The target is a DUF2958 domain-containing protein from Campylobacterota, and the binder is an antibody Fv.

Target sequence: MSKLIPQTLRSNIPDLCETEGSTNPLCHVKLFTPDSNWTWFIIEFSKADAKTCYGYVQGMDSELGYFTLEELESIHGPLGLAIERDISFTPTPLAQIKKDEHESR

Starting Fv: VH: EVQLVQSGAEVKKPGESLKISCKGSGYISYDSYFGWVRQMPGKGLEWMGDILPLSSVTYYSEKFKVQVTISADKSISTAYLQWSSLKASDTAMYYCARIEDRRKRMYSYWGQGTLVTVSS VL: DIVMTQTPLSLSVTPGQPASISCRSSQSLLANDGKNVLHWYLQKPGQSPQLLIYEASNRYEGVPDRFSGSGSGTDFTLKISRVEAEDVGVYYCMQSRGKLRTFGQGTKVEIK

In silico complex, binder last:
Amino acid sequence: MSKLIPQTLRSNIPDLCETEGSTNPLCHVKLFTPDSNWTWFIIEFSKADAKTCYGYVQGMDSELGYFTLEELESIHGPLGLAIERDISFTPTPLAQIKKDEHESR
Amino acid sequence: EVQLVQSGAEVKKPGESLKISCKGSGYISYDSYFGWVRQMPGKGLEWMGDILPLSSVTYYSEKFKVQVTISADKSISTAYLQWSSLKASDTAMYYCARIEDRRKRMYSYWGQGTLVTVSS
Amino acid sequence: DIVMTQTPLSLSVTPGQPASISCRSSQSLLANDGKNVLHWYLQKPGQSPQLLIYEASNRYEGVPDRFSGSGSGTDFTLKISRVEAEDVGVYYCMQSRGKLRTFGQGTKVEIK
């Protein structure tokens, strides 16, 4: 079982497709590379396989898409550091995430 | 251009296994869904299920949930529909289809169909 | 599961005349973004289905403007303003709300 999303948080994250009709869904979890500039914001998490995520990914470009916890667990940055969860992150609307990203440029 | 190419027609006997395929080509991301749709002779379209090749997460119609297995190989952009034991009532045309845009949730691309005939 | 009911099941039309097909769902198809997740497909004889109308009212690329869709919630209509010979086939509505999909029974359109 992945440690990137604790069991205590999983029940609060919508299942896959539950936010498809929303233009401004909540981002529930923030995962990041401590030794580079990649960030994953989780919007939906699969109840069926406990692996598949839908969310907003900030890296070379920023985009919405699917990714898996297995993929994230395999990623290590330039200094060999694994992806971490931002424990201070509180659920934040996607539009606010995008606004903060734009203003930091 | 997106194309979906399905495996060829099959003639089988009851009790035999079968796995048919649907290969996507052109600009297709493995992070969007394939769907399978059945059409019995002279009948309408029936949704069987969808699969996301990225993770193999799968959603089935209750009608088909225990009758078939849907799988995918993301490395070759291919989805599969599989029976462990065919019945004569499985005689049908089987289409694959692909969702172009997650937000619209519509099948924009369809394969040519695979005719499966199951008879004694 | 959401049940989709089409009427009529068969329609015979004089060329150049209008046609109208109804689709009703057992539950609302209106999503939180104000869009109805209801699509229309045409299956011409011997062919795979093809997308005509998405999200109740939007014509897919390449679809002639004689096709139009309307409706909201549970009640939807496909209209063909002037039926042509190439419009012959079976028309299906499909709901895509959430994880599951459901087709209507189909409406066969023929030329008199």
């Amino acid at each position: 079982m992945s440690k990137l999303i604790p069991q205590t948080l999983r029940s609060n994250i919508p299942d896959l497709c539950e936010t498809e009709g929303s233009t401004n869904p909540l981002c529930h979890v923030k995962l990041f590379t401590p030794d580079s500039n990649w960030t994953w914001f989780i919007i939906e998490f699969s109840k069926a396989d406990a692996k598949t995520c839908y969310g907003y990914v900030q890296g070379m470009d920023s985009e919405l898409g699917y990714f898996t916890l297995e993929e994230l667990e395999s990623i290590h940055g330039p200094l060999g550091l694994a992806i971490e969860r931002d424990i201070s992150f509180t659920p934040t609307p996607l539009a606010q995430i995008k606004k903060d990203e734009h203003e930091s440029r | 251009e997106v194309q979906l190419v399905q495996s060829g027609a099959e003639v089988k006997k009851p009790g035999e296994s079968l796995k048919i395929s649907c290969k996507g080509s052109g600009y297709i991301s493995y992070d969007s869904y394939f769907g399978w749709v059945r059409q019995m002779p002279g009948k309408g379209l029936e949704w069987m299920g969808d699969i996301l090749p990225l993770s193999s997460v799968t959603y089935y119609s209750e009608k088909f949930k225990v009758q078939v297995t849907i799988s995918a190989d993301k490395s070759i952009s291919t989805a599969y529909l599989q029976w462990s034991s065919l019945k004569a009532s499985d005689t049908a045309m089987y289409y694959c289809a692909r969702i172009e845009d997650r937000r619209k949730r519509m099948y924009s691309y369809w394969g040519q169909g695979t005719l499966v005939t199951v008879s004694s | 599961d959401i049940v989709m009911t089409q009427t009529p099941l068969s329609l015979s039309v004089t060329p150049g005349q209008p046609a109208s097909i109804s689709c009703r769902s057992s539950q609302s198809l209106l999503a939180n973004d104000g869009k109805n997740v209801l699509h229309w497909y045409l299956q011409k004889p011997g062919q795979s289905p093809q997308l005509l109308i998405y999200e109740a009212s939007n014509r897919y690329e390449g679809v002639p403007d004689r096709f139009s869709g309307s409706g909201s919630g549970t009640d939807f209509t496909l209209k063909i303003s002037r039926v042509e010979a190439e419009d012959v086939g079976v028309y299906y509505c499909m709901q895509s709300r959430g994880k599951l999909r459901t087709f209507g029974q189909g409406t066969k359109v023929e030329i008199k």

The target site combines strand residues, including E44, T52, Y54 and E63 through T68, with helical E71 and loop residues around D15 to T23 and S46 to K51. Numbering is sequential along each chain, and antibody residues are marked VH or VL. All structures and binding changes here come from a computational model that evaluates predicted interfaces; none is measured. Each variant is compared with its parent, the best design so far.

## Variant 1: VH L52M and R105S

VH L52 rests against target Y66, and VH R105 against target E20. Replacing them with methionine and serine gives a poorer predicted binder. The variant cannot be placed reliably on the target, so contacts do not explain the loss.

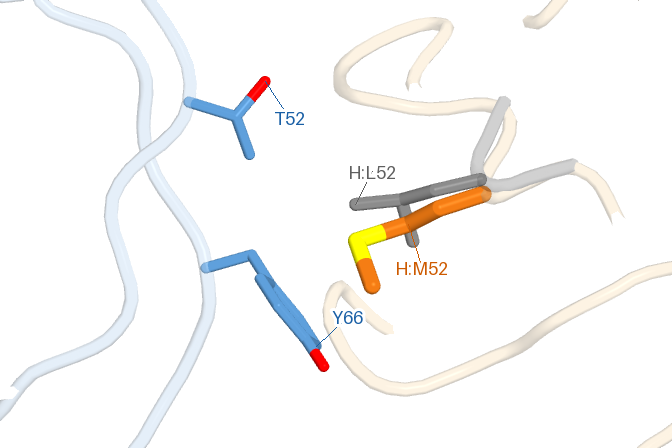
VH L52M near target T52 and Y66, with the variant laid onto the parent's pose (old side chain gray, new orange, target blue). In every panel, a dashed line is a polar contact in that particular model; the text follows the consensus of the predictions, so the two can differ.

## Variant 2: VH L54F and K104E

VH L54, in CDR-H2, lies against target Y66, F67 and T68, whereas VH K104 has no steady partner. The double mutation is computed to be unfavorable. No dependable pose emerges, and either the added bulk or the charge reversal could be responsible.

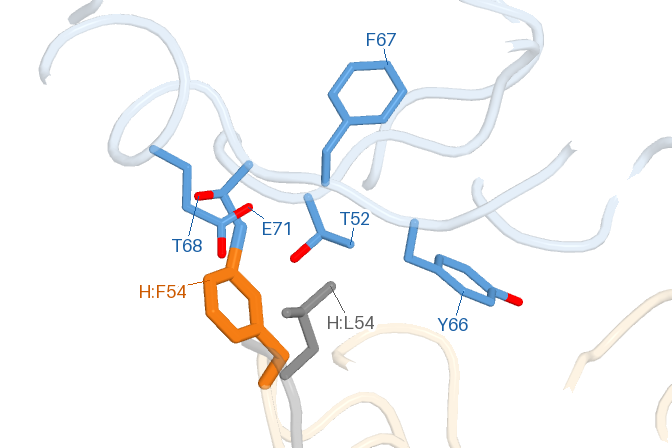
VH L54F beside target Y66, F67 and T68.

## Variant 3: VH L54F and V57S

The same phenylalanine is now paired with serine in place of VH V57, which touches target L16. This variant scores below the parent, and its pose is uncertain. Suspicion falls on the shared VH L54F, although it is never tested alone.

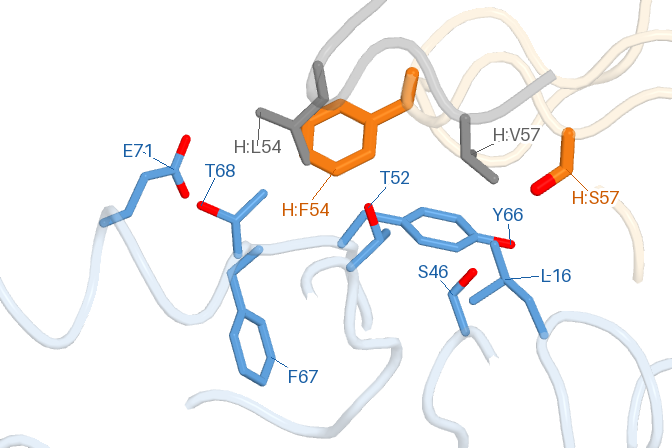
VH L54F and V57S with target L16, T52 and Y66 through T68.

## Variant 4: VH Y33W

VH Y33, in CDR-H1, leans on target Y66. Tryptophan here is far superior by the score, and this variant becomes the parent. VH W33 keeps the packing, hydrogen bonds to target Y66 and reaches target L16, while VH V57 gains contact with target D49. The indole probably suits this spot by combining a broader ring surface with a hydrogen bond donor.

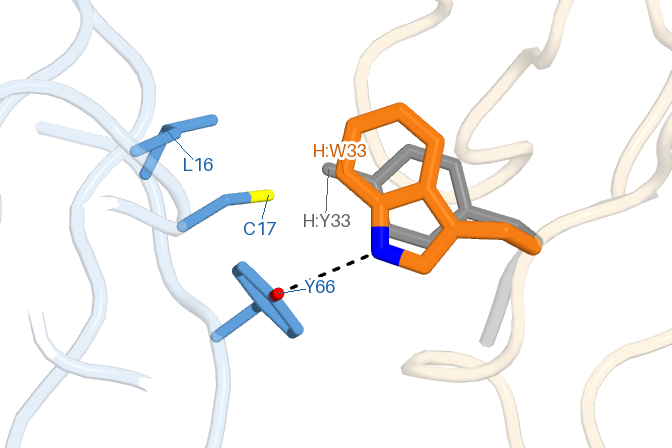
VH Y33W with target L16, C17 and Y66.

## Variant 5: VH R105Q

Glutamine replaces the CDR-H3 arginine that lies against target E20. Predicted binding is essentially unchanged, and the parent is retained. VH Q105 still touches target E20 and hydrogen bonds to it, while VH V57 loses target D49. A neutral polar side chain appears sufficient here.

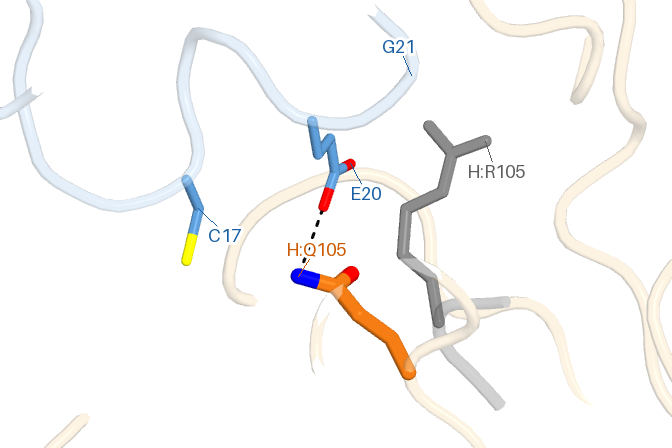
VH R105Q near target C17, E20 and G21.

## Variant 6: VH Y30R and VL D33N

VH Y30 makes no steady contact; VL D33 touches target G21 and shares a backbone hydrogen bond with it. The pair is computed to be strongly favorable, and both mutations are carried forward.

VH R30 forms a salt bridge with target E71, and both it and VH D31 now hydrogen bond to the backbone of target Y66. VL N33 keeps the backbone bond. The new contacts suggest a role for arginine, but removing a negative charge near target E20 may also contribute, and the effects are not separated.

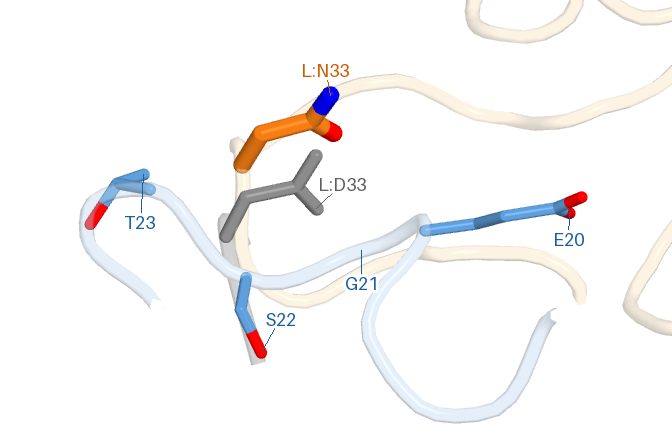
VL D33N beside target E20 through T23.

## Variant 7: VH R30I and VL N33L

Hydrophobic residues replace the arginine that engages target Y66 and E71 and the asparagine bonded to target G21. The result is a much poorer predicted binder. VH I30 finds no steady partner, and VL L33 lies against target S22 and T23 instead. VH D31 and VL N32 lose their bonds to the target backbone, and VH V57 loses target L16. The new packing apparently cannot replace these interactions.

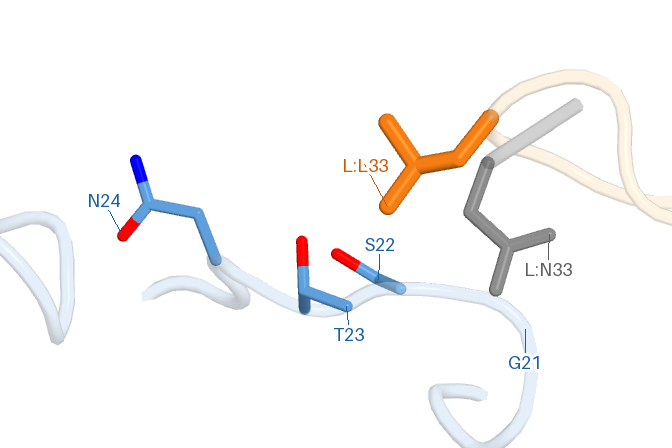
VL N33L near target G21 through N24, with the parent laid onto the variant's pose.

## Variant 8: VH S55Y and VL N32Y

VH S55 hydrogen bonds to target T52, and VL N32 makes a backbone bond to target G21. With tyrosine at both positions, the variant scores far below the parent.

VH Y55 spreads across target T52 and Y66 through T68 and bonds to target E71, while VL Y32 meets target P14 and T19. The pose shifts, adding contacts elsewhere but breaking the polar links of VH R30 and D31. The larger rings probably displace interactions more valuable than those they add.

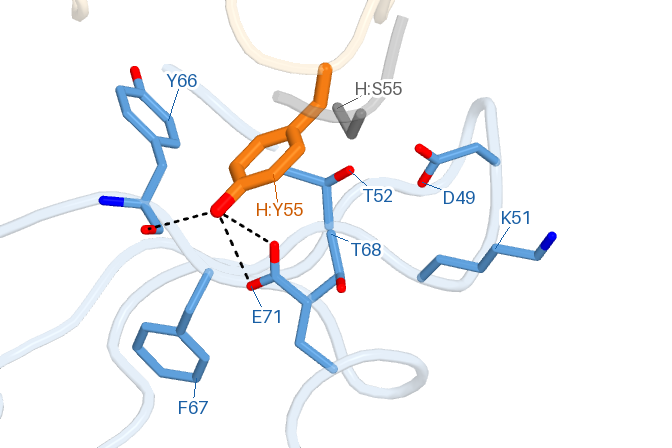
VH S55Y with target T52, Y66 through T68 and E71.

## Variant 9: VH W33F and VL V37R

VH W33 both packs against and hydrogen bonds to target Y66; VL V37 has no steady contact. Together these mutations are expected to hurt binding. Phenylalanine retains the packing but lacks a donor, and VL R37 only grazes target E20. The missing bond is a plausible cause, though the arginine may share the blame.

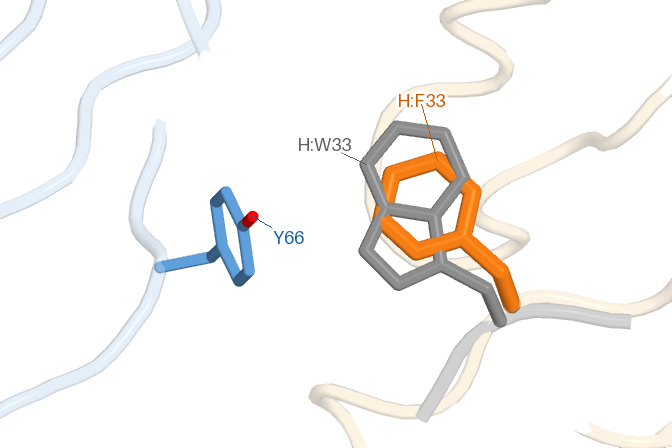
VH W33F beside target Y66.

## Variant 10: VH D31Y and S55W

VH D31 touches target G65 and Y66 and bonds to the latter's backbone, while VH S55 bonds to target T52. Placing aromatics at both positions is far inferior by the score. No reliable pose is found, so crowding and lost hydrogen bonds remain conjectures.

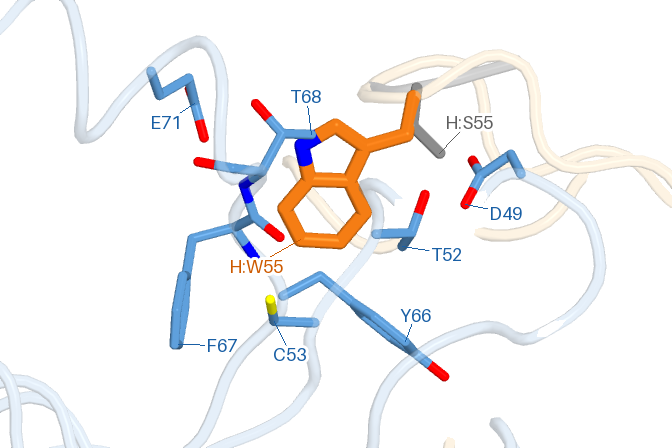
VH S55W near target T52, Y66 and E71, with the variant laid onto the parent's pose.

## Variant 11: VH V57L and VL L30V

VH V57 contacts target L16 and D49, and VL L30 has no consistent partner. The variant scores about level with the parent and is not kept. VH L57 additionally reaches target T52, while VL N32 loses its bond to target G21. There seems to be room for leucine, without evident benefit.

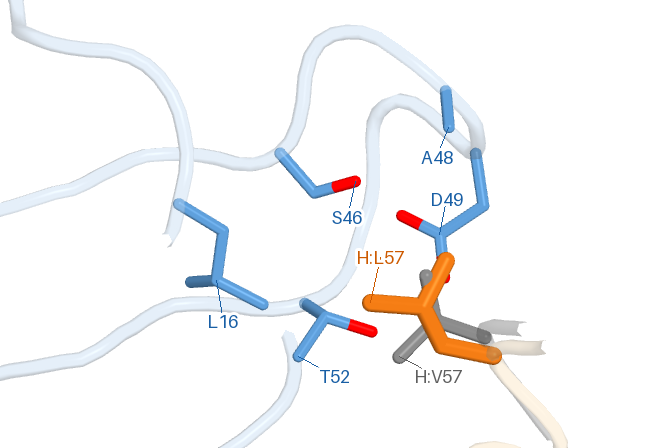
VH V57L among target L16, D49 and T52.

## Variant 12: VH Y59R

VH Y59 only brushes target L16 and C17. Arginine in its place is computed to be unfavorable. It skims target C17 and E20 without forming a salt bridge, and target C17 gains contact with VH W33 but loses VL K99. These small changes do not clearly explain the result.

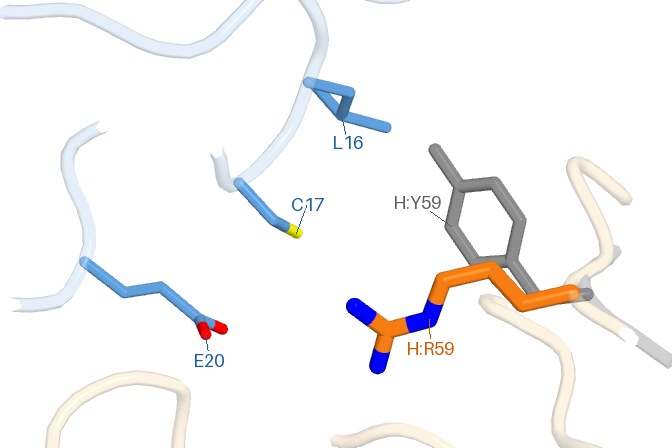
VH Y59R near target L16, C17 and E20.

## Variant 13: VL K99T

VL K99, in CDR-L3, forms a salt bridge with target D15 and lies against target C17. Threonine makes a poorer predicted binder. It touches target L16 and C17, and VH V57 and Y59 gain packing, but the salt bridge is gone. The charge pair is probably worth more than the added contact.

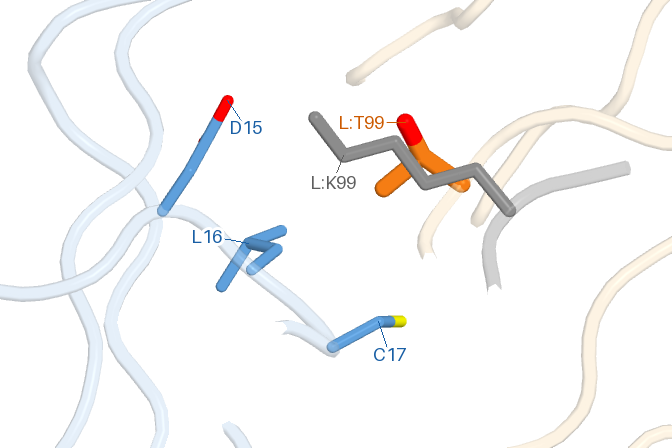
VL K99T with target D15, L16 and C17.

## Variant 14: VH W33F and V57L

This variant replaces the tryptophan bonded to target Y66 and the valine against target L16 and D49. It scores far below the parent. VH F33 packs without the hydrogen bond, VH L57 trades target L16 for T52, and VL N32 loses its bond to target G21. Variants 9 and 11 point toward phenylalanine as the main liability, though the combination may deepen the loss.

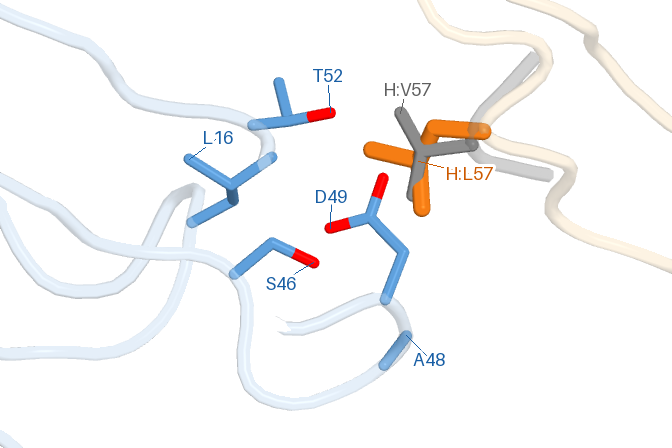
VH V57L beside target L16, D49 and T52.

## Variant 15: VH R102Y

VH R102, in CDR-H3, forms a salt bridge with target E44, packs against target Y54 and Y66, and hydrogen bonds to the latter. Tyrosine is computed to be about neutral, so the parent stays. It preserves the packing and hydrogen bonds to target E44, which may offset the lost charge pair. The bond from VL N32 to target G21 disappears.

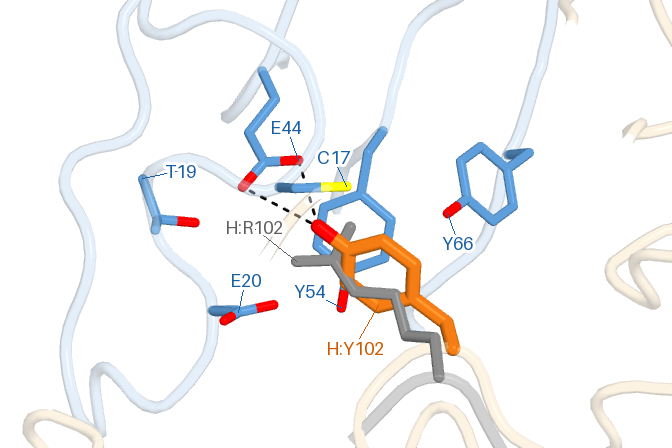
VH R102Y with target E44, Y54 and Y66.

## Variant 16: VH W33M

Methionine replaces the indole that packs against and bonds to target Y66. This single mutation is inferior by the score. VH M33 holds no steady contact, VH V57 loses target L16, and VL N32 loses its bond to target G21. A flexible hydrophobic chain seems unable to stand in for the rigid ring and its donor.

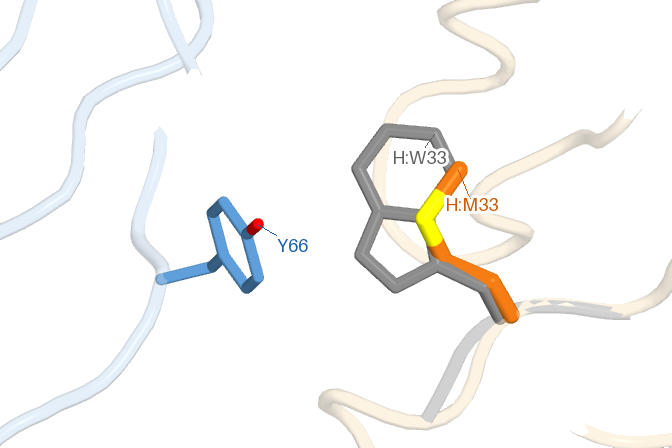
VH W33M beside target Y66.

## Variant 17: VL A31L and N32D

In CDR-L1, VL A31 just grazes target G21, while VL N32 touches it and bonds to its backbone. The two mutations are expected to help binding, and this variant becomes the parent.

VL L31 packs against target E20 and G21, whereas VL D32 makes little contact. CDR-H3 also changes partners: VH R102 and R105 lose their salt bridges to target E44 and E20, respectively, VH R102 bonds to the backbone of target L64, and VH R103 bonds to target T19. The gain may reflect the leucine's packing or this rearrangement; neither mutation is tested alone.

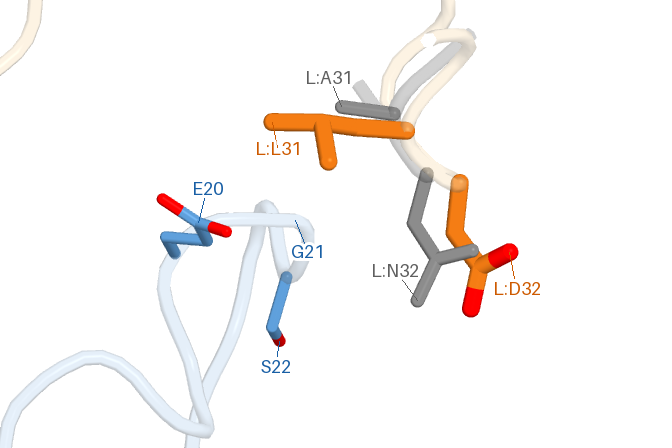
VL A31L and N32D with target E20, G21 and S22.

## Variant 18: VH R102H

In the new parent, VH R102 touches target L64 and bonds to its backbone. Histidine leaves predicted binding about the same and is not adopted. Its ring settles against target Y54 and Y66, apparently an even exchange.

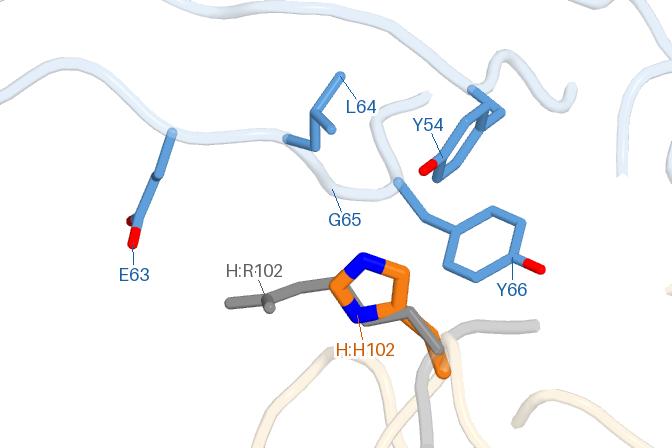
VH R102H near target Y54, L64 and Y66.

## The resulting design

Variant 17 is the best overall and a far better predicted binder than the start, with a confidently modelled interface. It carries VH Y30R and Y33W together with VL A31L, N32D and D33N.

Final Fv: VH: EVQLVQSGAEVKKPGESLKISCKGSGYISRDSWFGWVRQMPGKGLEWMGDILPLSSVTYYSEKFKVQVTISADKSISTAYLQWSSLKASDTAMYYCARIEDRRKRMYSYWGQGTLVTVSS VL: DIVMTQTPLSLSVTPGQPASISCRSSQSLLLDNGKNVLHWYLQKPGQSPQLLIYEASNRYEGVPDRFSGSGSGTDFTLKISRVEAEDVGVYYCMQSRGKLRTFGQGTKVEIK

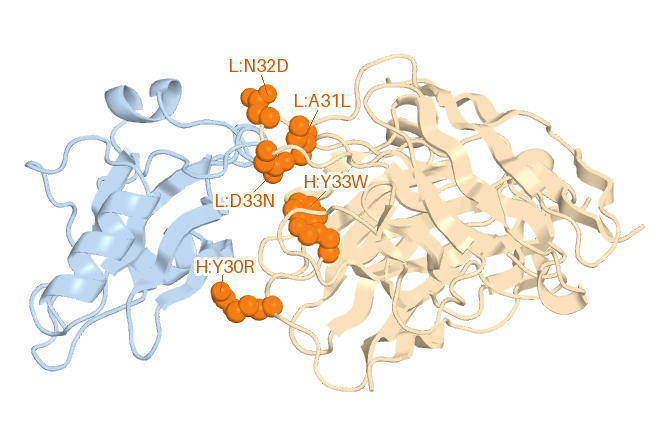
The whole final complex, with the target pale blue, the Fv pale orange and side chains that differ from the start as orange spheres.

The predictions favor an interface centered on target Y66. Tryptophan at VH 33 supplies packing and a hydrogen bond, leucines at VH 52 and 54 add nonpolar contact, and VH R30 and D31 bond to the backbone. Around this center, they favor basic residues facing the target's acids: VH R30 at target E71, VL K99 at target D15 and, in the final model, VH R103 at target E44. A small polar residue at VH 55 suits target T52, while VL L31, D32 and N33 form the best-scoring combination tried along the loop at target G21.

There is latitude at VH 102 for tyrosine or histidine, at VH 105 for glutamine, and probably at VH 57 for leucine. The predictions argue against replacing VH W33, shortening VL K99 to threonine, or putting arginine at VH 59. On the less certain evidence of paired mutations, they also disfavor aromatics at VH 31, 54 and 55 or VL 32, and aliphatic residues at VH 30 and VL 33. On this target, added packing is generally not expected to repay the loss of polar links to its Y66, E71 and D15.